Redesigning a nanobody against a DUF1566 domain

The starting design is a 121-residue nanobody that sits against strands and loops of its target, a DUF1566 domain-containing protein from Betaproteobacteria.

Target sequence: MISAFEQQPSYPISVPFPPLNEGEKFVGVVISADGSRRHYLILLPGEQANIKWQQAMDWAQSIGGELPDRVESALLFATMKDEFEPEWYWTREQLASDAGFAWLQTFYRGDQRDGRKSVEGRARAVRRLVIQ

Starting design: QVQLVESGGGSVQAGGSLRLSCAASGVFSSFNEMGWFRQAPGKQREFVAAIDLSDGITYYADSVKGRFTITRDNAKNTMYLQMDSLKPEDTAVYYCNAWYPRYGKPSLFYWGQGTQVTVSS

Modelled complex:
Amino acid sequence: MISAFEQQPSYPISVPFPPLNEGEKFVGVVISADGSRRHYLILLPGEQANIKWQQAMDWAQSIGGELPDRVESALLFATMKDEFEPEWYWTREQLASDAGFAWLQTFYRGDQRDGRKSVEGRARAVRRLVIQ
Amino acid sequence: QVQLVESGGGSVQAGGSLRLSCAASGVFSSFNEMGWFRQAPGKQREFVAAIDLSDGITYYADSVKGRFTITRDNAKNTMYLQMDSLKPEDTAVYYCNAWYPRYGKPSLFYWGQGTQVTVSS
Repeated sequence: MISAFEQQPSYPISVPFPPLNEGEKFVGVVISADGSRRHYLILLPGEQANIKWQQAMDWAQSIGGELPDRVESALLFATMKDEFEPEWYWTREQLASDAGFAWLQTFYRGDQRDGRKSVEGRARAVRRLVIQ
Repeated sequence: QVQLVESGGGSVQAGGSLRLSCAASGVFSSFNEMGWFRQAPGKQREFVAAIDLSDGITYYADSVKGRFTITRDNAKNTMYLQMDSLKPEDTAVYYCNAWYPRYGKPSLFYWGQGTQVTVSS
């Protein structure tokens, strides 16, 4: 017979902490406005400096991740600023009006700006674990 | 066309001061940012300071915070970097930078040609 037990309220969206590899950091959970996309966001170790956009895209894939999108970059700025240099970081998003440009996240100011893909920025990579 | 012209670089002993100027020709909107980057020989370019031209909020790299001060003079269309307590590690070419957003078009980035700062021990 169980002599006593402690009852804790169950929170239906309280999911297990995601598994992390060595040097990875949990950033948070991203849920789209319509709820159709849900994932853990995980910051990978490693970085690049003075790198052009396409090379940054390729590098991020080479280490098992991707460049963040703009939503993820904003979350990284808000919650993980100390893991970044106060400079411009590439996102994976291209400018809709001109494919020669891609979006950057600043980590000194926190705004997002388009930049020509041929200029040099910095890069860090993330990976995503889908939550069903 | 916008041109950015830096001046005020030179040589100084450690502990000294210099004031860099960046004069801009052309139109600046209140939504632009201006700033300074630097590059020492054999090193990557690094951020130094920036100022939001609309509200005057300033940003600094940790390595210069408390020693450098970025300001602007809207009447002269000029941005300044006051560099105090200079160290040999501050030796670099300093570049002025401006960002100019455009509605419905890609943003423009403007760079100056650079000014040398040399700090001897």

All structures and outcomes here are computed predictions, and none is measured. Numbering runs sequentially along each chain, without an antibody scheme.

The binder's E33 (CDR1) forms salt bridges with target R109 and R113 and a hydrogen bond with target Y108. In CDR2, A50 and Y59 rest against target Y108, while D52 pairs with target R109. In CDR3, W99 lies on target R113, P106 meets target L95, D98 and F101, and S107 hydrogen bonds to target D114. Framework residues F37 and W111 join CDR3's F109 around target W88.

Every change is made to the binder. Each trial is compared with the incumbent, the best design so far, beginning with the starting design.

Trial 1. Q: Were the binder to carry Y59L and S107E, how would it fare against the incumbent? A: Likely far worse, and both changes are dropped. Leucine removes the CDR2 ring lying on target Y108 and R109. Glutamate replaces a serine that hydrogen bonds to target D114, and may repel that acid. The variant has no reliable pose, so its contacts are unknown.

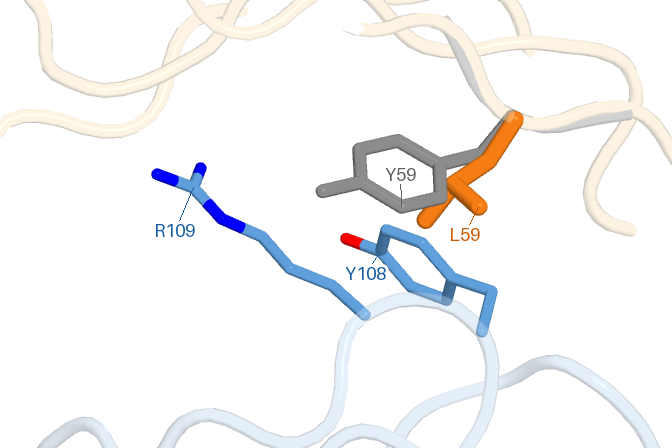
Y59L overlaid on the earlier pose near target Y108 and R109, with the old side chain gray, the new one orange and target residues blue. Here and below, any dashes link polar atoms that lie close in one sampled model; the discussion ignores those that don't recur across predictions.

Trial 2. Q: What is the verdict on Y59D with P106R? A: Predicted to be detrimental, so neither is kept. Aspartate might suit target R109 by charge, but it cannot offer tyrosine's broad face. Arginine puts a long, charged chain where CDR3's proline nestles against target L95, D98 and F101. No dependable pose emerges, and either change could be responsible.

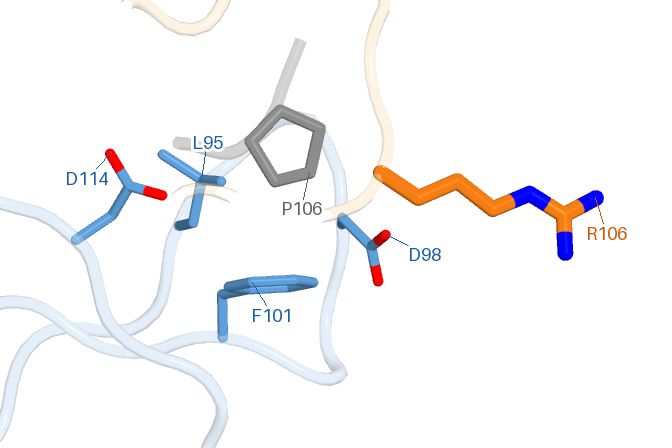
P106R overlaid on the earlier pose near target L95, D98, F101 and D114.

Trial 3. Q: Do Y59D and N97M push affinity up or down? A: Down, by prediction, and the incumbent stays. N97 in CDR3 only grazes target W88, and the placement is too uncertain to tell whether methionine does more. Every variant so far gives up the ring at binder position 59, which suggests that it matters, although each carries a second change.

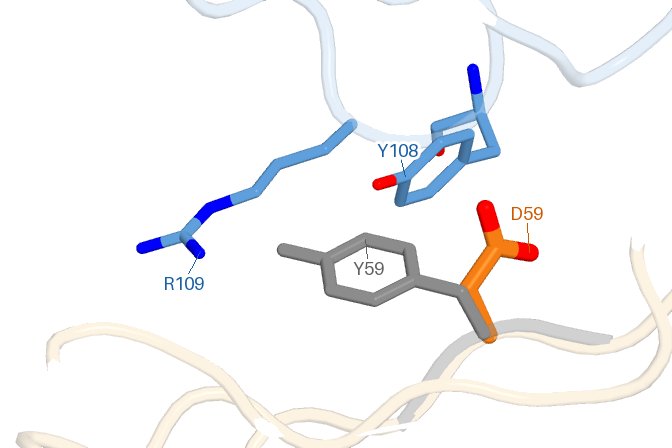
Y59D overlaid on the earlier pose near target Y108 and R109.

Trial 4. Q: Might the variant with L53M and F109H be expected to bind more poorly? A: No, it is predicted to bind better and becomes the incumbent. Position 53 in CDR2 makes no lasting target contact with either side chain. At binder position 109, phenylalanine's packing on target W88 and R113 gives way to a hydrogen bond from histidine to the backbone of target D114. A polar ring may suit this charged neighbourhood, though the two changes are not tested apart.

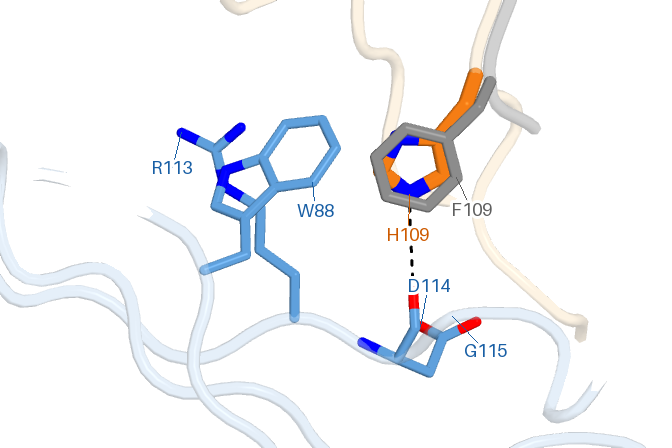
F109H near target W88, R113, D114 and G115.

Trial 5. Q: How would a binder carrying A50F and W99Y compare with the incumbent? A: Likely far worse, so it is set aside. F50 reaches target W88 as well as Y108, but the binder's framework F47 loses its hold on target Y108, perhaps through crowding. Y99 still lies on target R113, with a smaller ring than tryptophan's. An added contact need not mean a better fit.

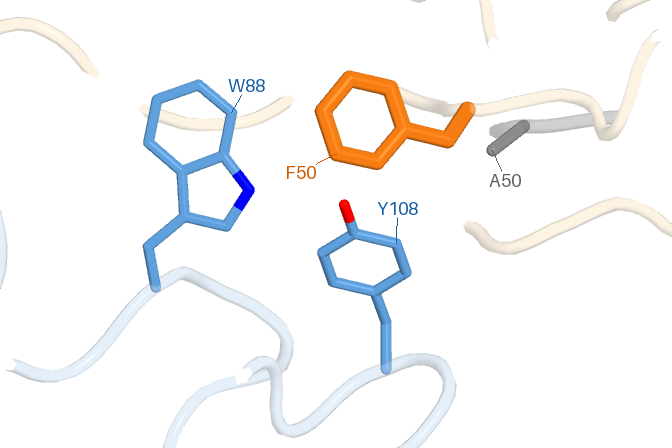
A50F near target W88 and Y108.

Trial 6. Q: What is the verdict on W99T with S107I? A: Strongly detrimental in the prediction, and both are discarded. Threonine removes the CDR3 ring that covers target R113, and isoleucine lacks the hydroxyl that serine offers target D114. The variant cannot be placed with confidence, plausibly because it weakens two neighbouring contacts at once.

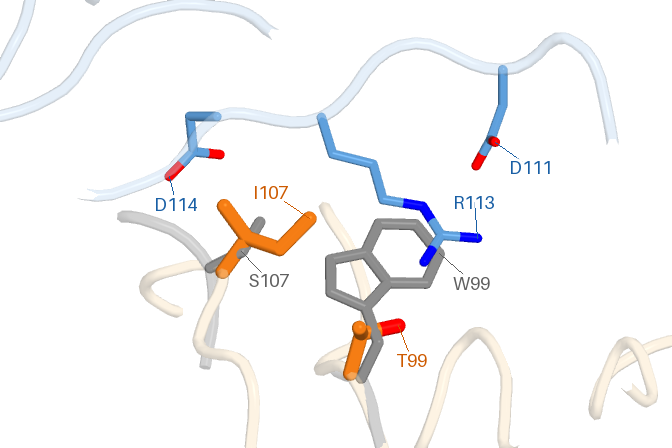
S107I and W99T overlaid on the earlier pose near target D111, R113 and D114.

Trial 7. Q: Which way do K105R and H109F move affinity? A: Sharply down, as computed, so the incumbent holds. K105 in CDR3 has no stable target contact, and arginine preserves its charge. Restoring phenylalanine removes the histidine that bonds to the backbone of target D114. This hints that histidine is preferable, but the starting design docks with phenylalanine, so that alone does not explain why this variant finds no convincing pose.

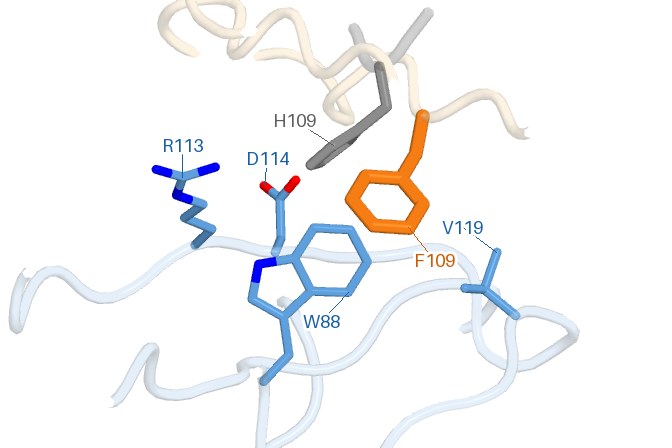
H109F near target W88, R113, D114 and V119.

Trial 8. Q: Should E33V with A50D be expected to weaken binding? A: Yes, poorer binding is expected, and neither is kept. V33 gives up glutamate's hydrogen bond to target Y108 and only brushes target R109 and R113. D50 takes over both salt bridges, and the backbone of binder I57 bonds to target R109. However, binder D52 loses target R109 and binder H109 loses target D114. Moving the acid seems to disturb the surrounding network.

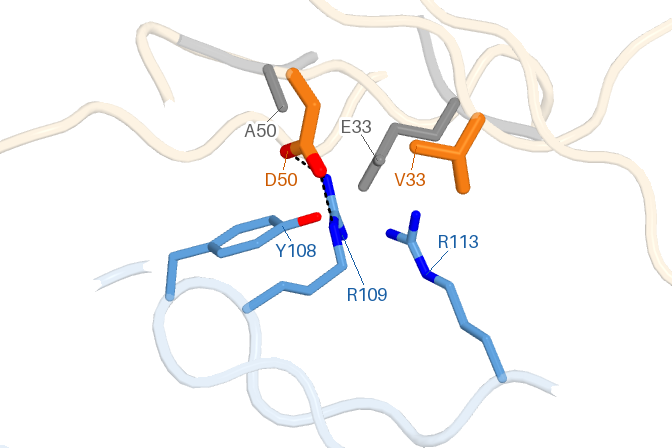
E33V and A50D near target Y108, R109 and R113.

Trial 9. Q: Were the binder to carry A50L and W99G, how would it fare? A: Likely far worse, leaving the incumbent in place. Leucine adds bulk where alanine already touches target Y108. Glycine strips away the side chain lying on target R113 and may loosen CDR3. With no trustworthy pose, both explanations remain inferences.

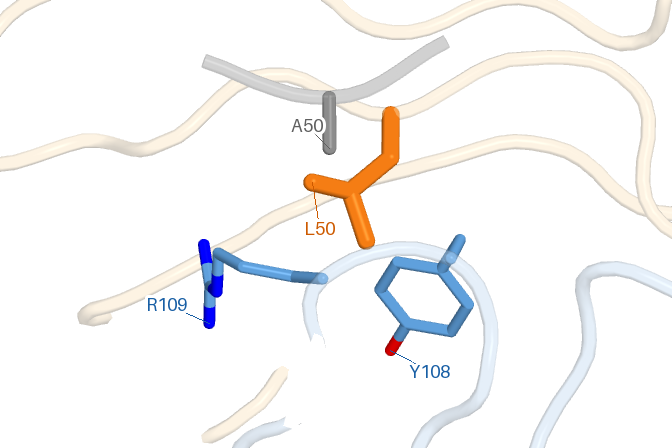
A50L near target Y108 and R109.

Trial 10. Q: What is the verdict on N32S with I57S? A: Predicted to be highly beneficial, and both are carried forward. Position 32 in CDR1 only skims target R109 before and after, and position 57 in CDR2 holds no target contact either way. Elsewhere, binder W99 gains packing on target W88, and binder F37 on target E87. Yet binder H109 loses its hydrogen bond, and binder E33 moves near the like-charged target D111. The serines may let the loops settle differently, but their own contacts do not explain the gain.

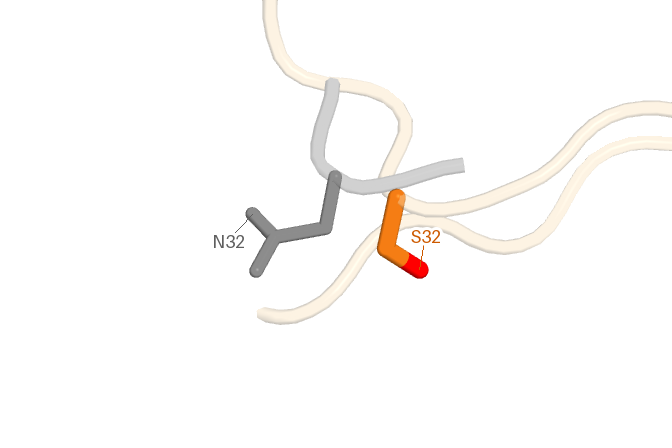
N32S, with no target residue close enough to be drawn.

Trial 11. Q: Do P101R and K105G push affinity up or down? A: Up, by prediction, making this variant the incumbent. The binder's P101 has no regular partner, whereas R101 forms a salt bridge with target D114. G105, like the lysine, stays clear of the target but may help CDR3 bend. Binder L108 gains target F101 and binder R45 bonds to target N50, while binder P106 leaves target L95 and D98. The new charge pair is a plausible contributor, though it is not isolated.

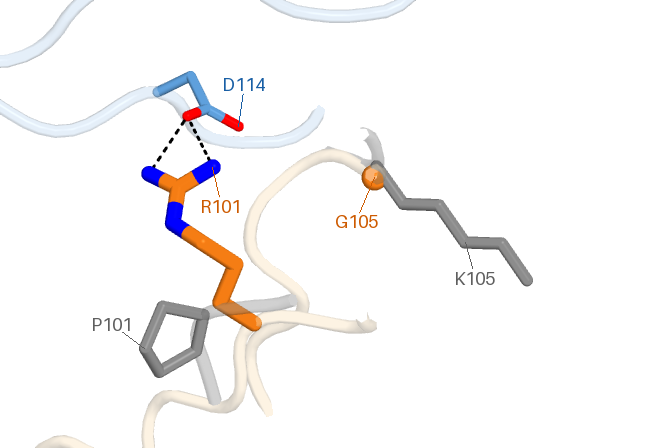
P101R and K105G, with target D114.

Trial 12. Q: Might Y59T with W99F be expected to bind more poorly? A: Yes, far poorer binding is expected, and both are dropped. T59 keeps target Y108 but loses R109. W99 by now spans target W88, L104, R113 and G115, of which F99 retains only R113. Binder R101 also trades its salt bridge for a bond to the backbone of target Q112. The smaller side chains appear unable to cover the same surface.

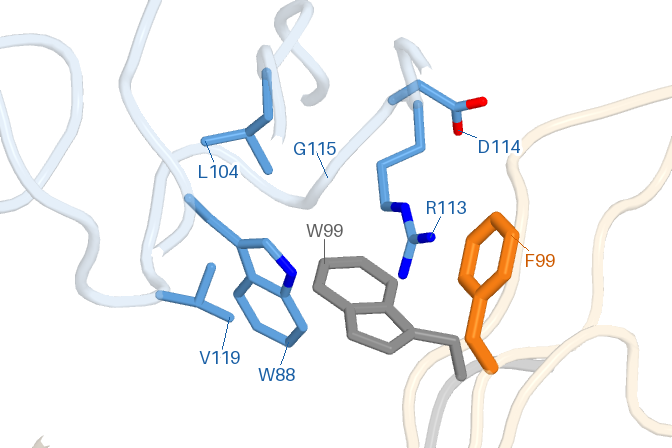
W99F near target W88, L104, R113, D114, G115 and V119.

Trial 13. Q: How would a binder carrying Y59F and S107N compare with the incumbent? A: Likely on par, so the incumbent remains. F59 lies on target Y108 and R109 as tyrosine does, suggesting that the ring matters more than its hydroxyl. N107 stays against target D114, replacing serine's hydrogen bonds with one to that residue's backbone. Each change preserves the basic chemistry of its position.

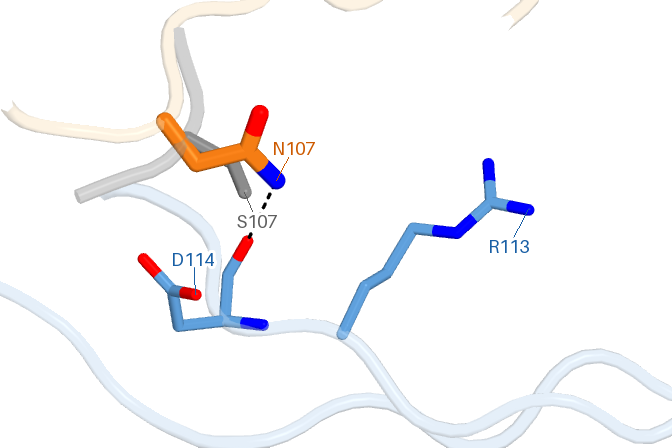
S107N near target R113 and D114.

Trial 14. Q: What is the verdict on D52G with P106L? A: Neutral in the prediction, and neither is adopted. G52 loses aspartate's salt bridge to target R109, but binder D55 forms one instead and binder S57 adds a hydrogen bond, which may compensate. L106 rests on target F101 as proline does. Binder N97 and W111 slip off target W88, and binder R101 loses its salt bridge, without an evident net cost.

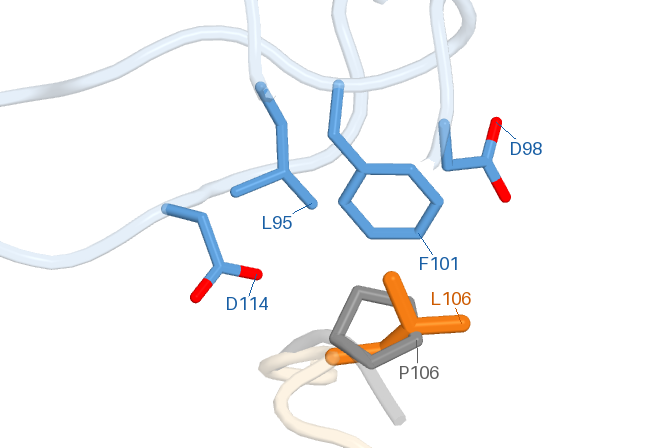
P106L near target L95, D98, F101 and D114.

Trial 15. Q: Which way do E33T and A50I move affinity? A: Far down, as computed, so both are discarded. T33 hydrogen bonds to target Y108 and R113 but cannot form glutamate's salt bridges. I50 still touches target Y108, while binder F47 loses both that residue and its backbone bond to target E87. Lost charge pairing and crowding could both contribute, and a new salt bridge from binder R45 to target E120 does not rescue the variant.

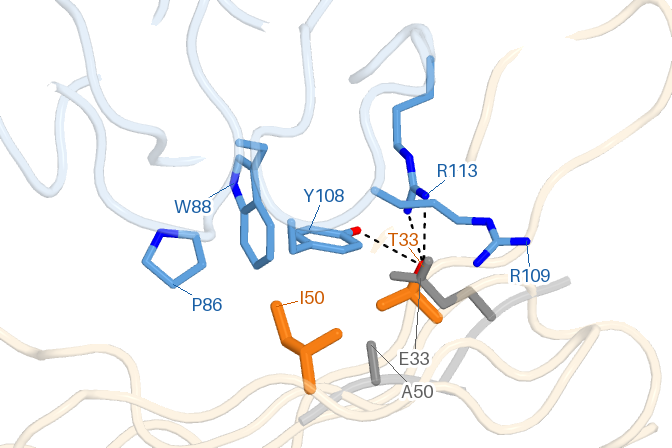
E33T and A50I near target P86, W88, Y108, R109 and R113.

Trial 16. Q: Should N97L with L108F be expected to weaken binding? A: Yes, much poorer binding is expected, and the incumbent stands. In CDR3, L97 lies on target W88 as asparagine does, and F108 keeps target F101 while adding R116. Binder R45, however, loses its hydrogen bonds to target N50 and the backbone of E120. The bulkier side chains may shift the framework, but the contacts only partly explain so large a drop.

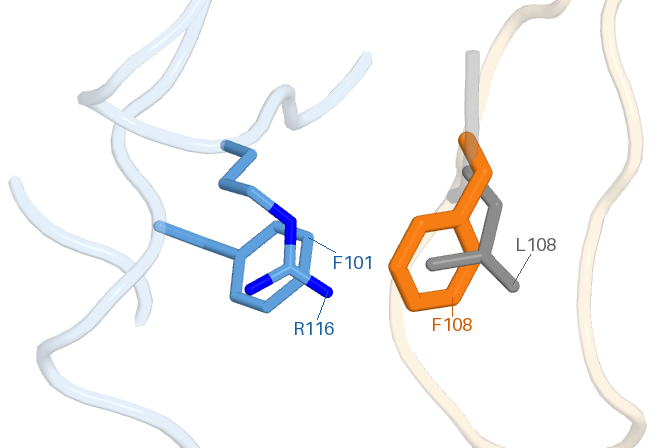
L108F near target F101 and R116.

The best design overall comes from trial 11 and carries N32S, L53M, I57S, P101R, K105G and F109H. It has a confidently modelled interface and is predicted to bind far better than the starting design.

Final design: QVQLVESGGGSVQAGGSLRLSCAASGVFSSFSEMGWFRQAPGKQREFVAAIDMSDGSTYYADSVKGRFTITRDNAKNTMYLQMDSLKPEDTAVYYCNAWYRRYGGPSLHYWGQGTQVTVSS

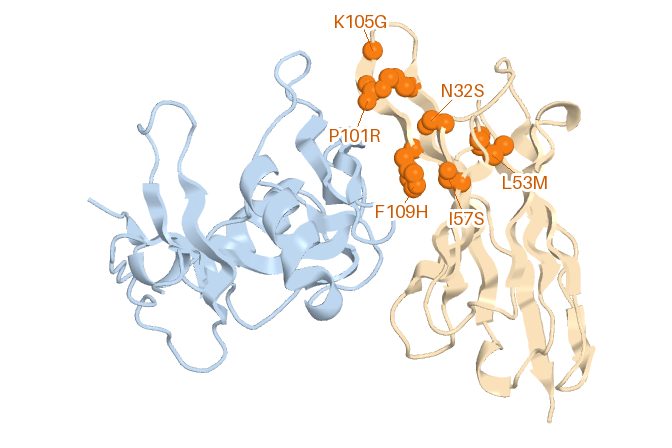
The whole final complex, with the target pale blue, the binder pale orange and side chains that differ from the start as orange spheres.

Because changes come in pairs, the lessons for single positions are inferences. Around target Y108, R109 and R113, the predictions favor glutamate at binder position 33, a small alanine at 50 and an aromatic ring at 59. They also favor a CDR2 acid near target R109, though it need not sit at 52.

Around target W88, they favor tryptophan at binder position 99, supported by F37, N97, H109 and W111. Near target D114, they favor a small polar side chain at binder position 107, and arginine at 101 suits the charge. Binder P106 and L108 cover target F101, while framework R45 and F47 add hydrogen bonds. Serines at binder positions 32 and 57 accompany the largest predicted gain despite little direct contact.

The predictions argue against shrinking binder W99, enlarging A50, removing the charge at 33 or the ring at 59, placing an acidic or greasy side chain at 107, and adding hydrophobic bulk at 97 and 108 together.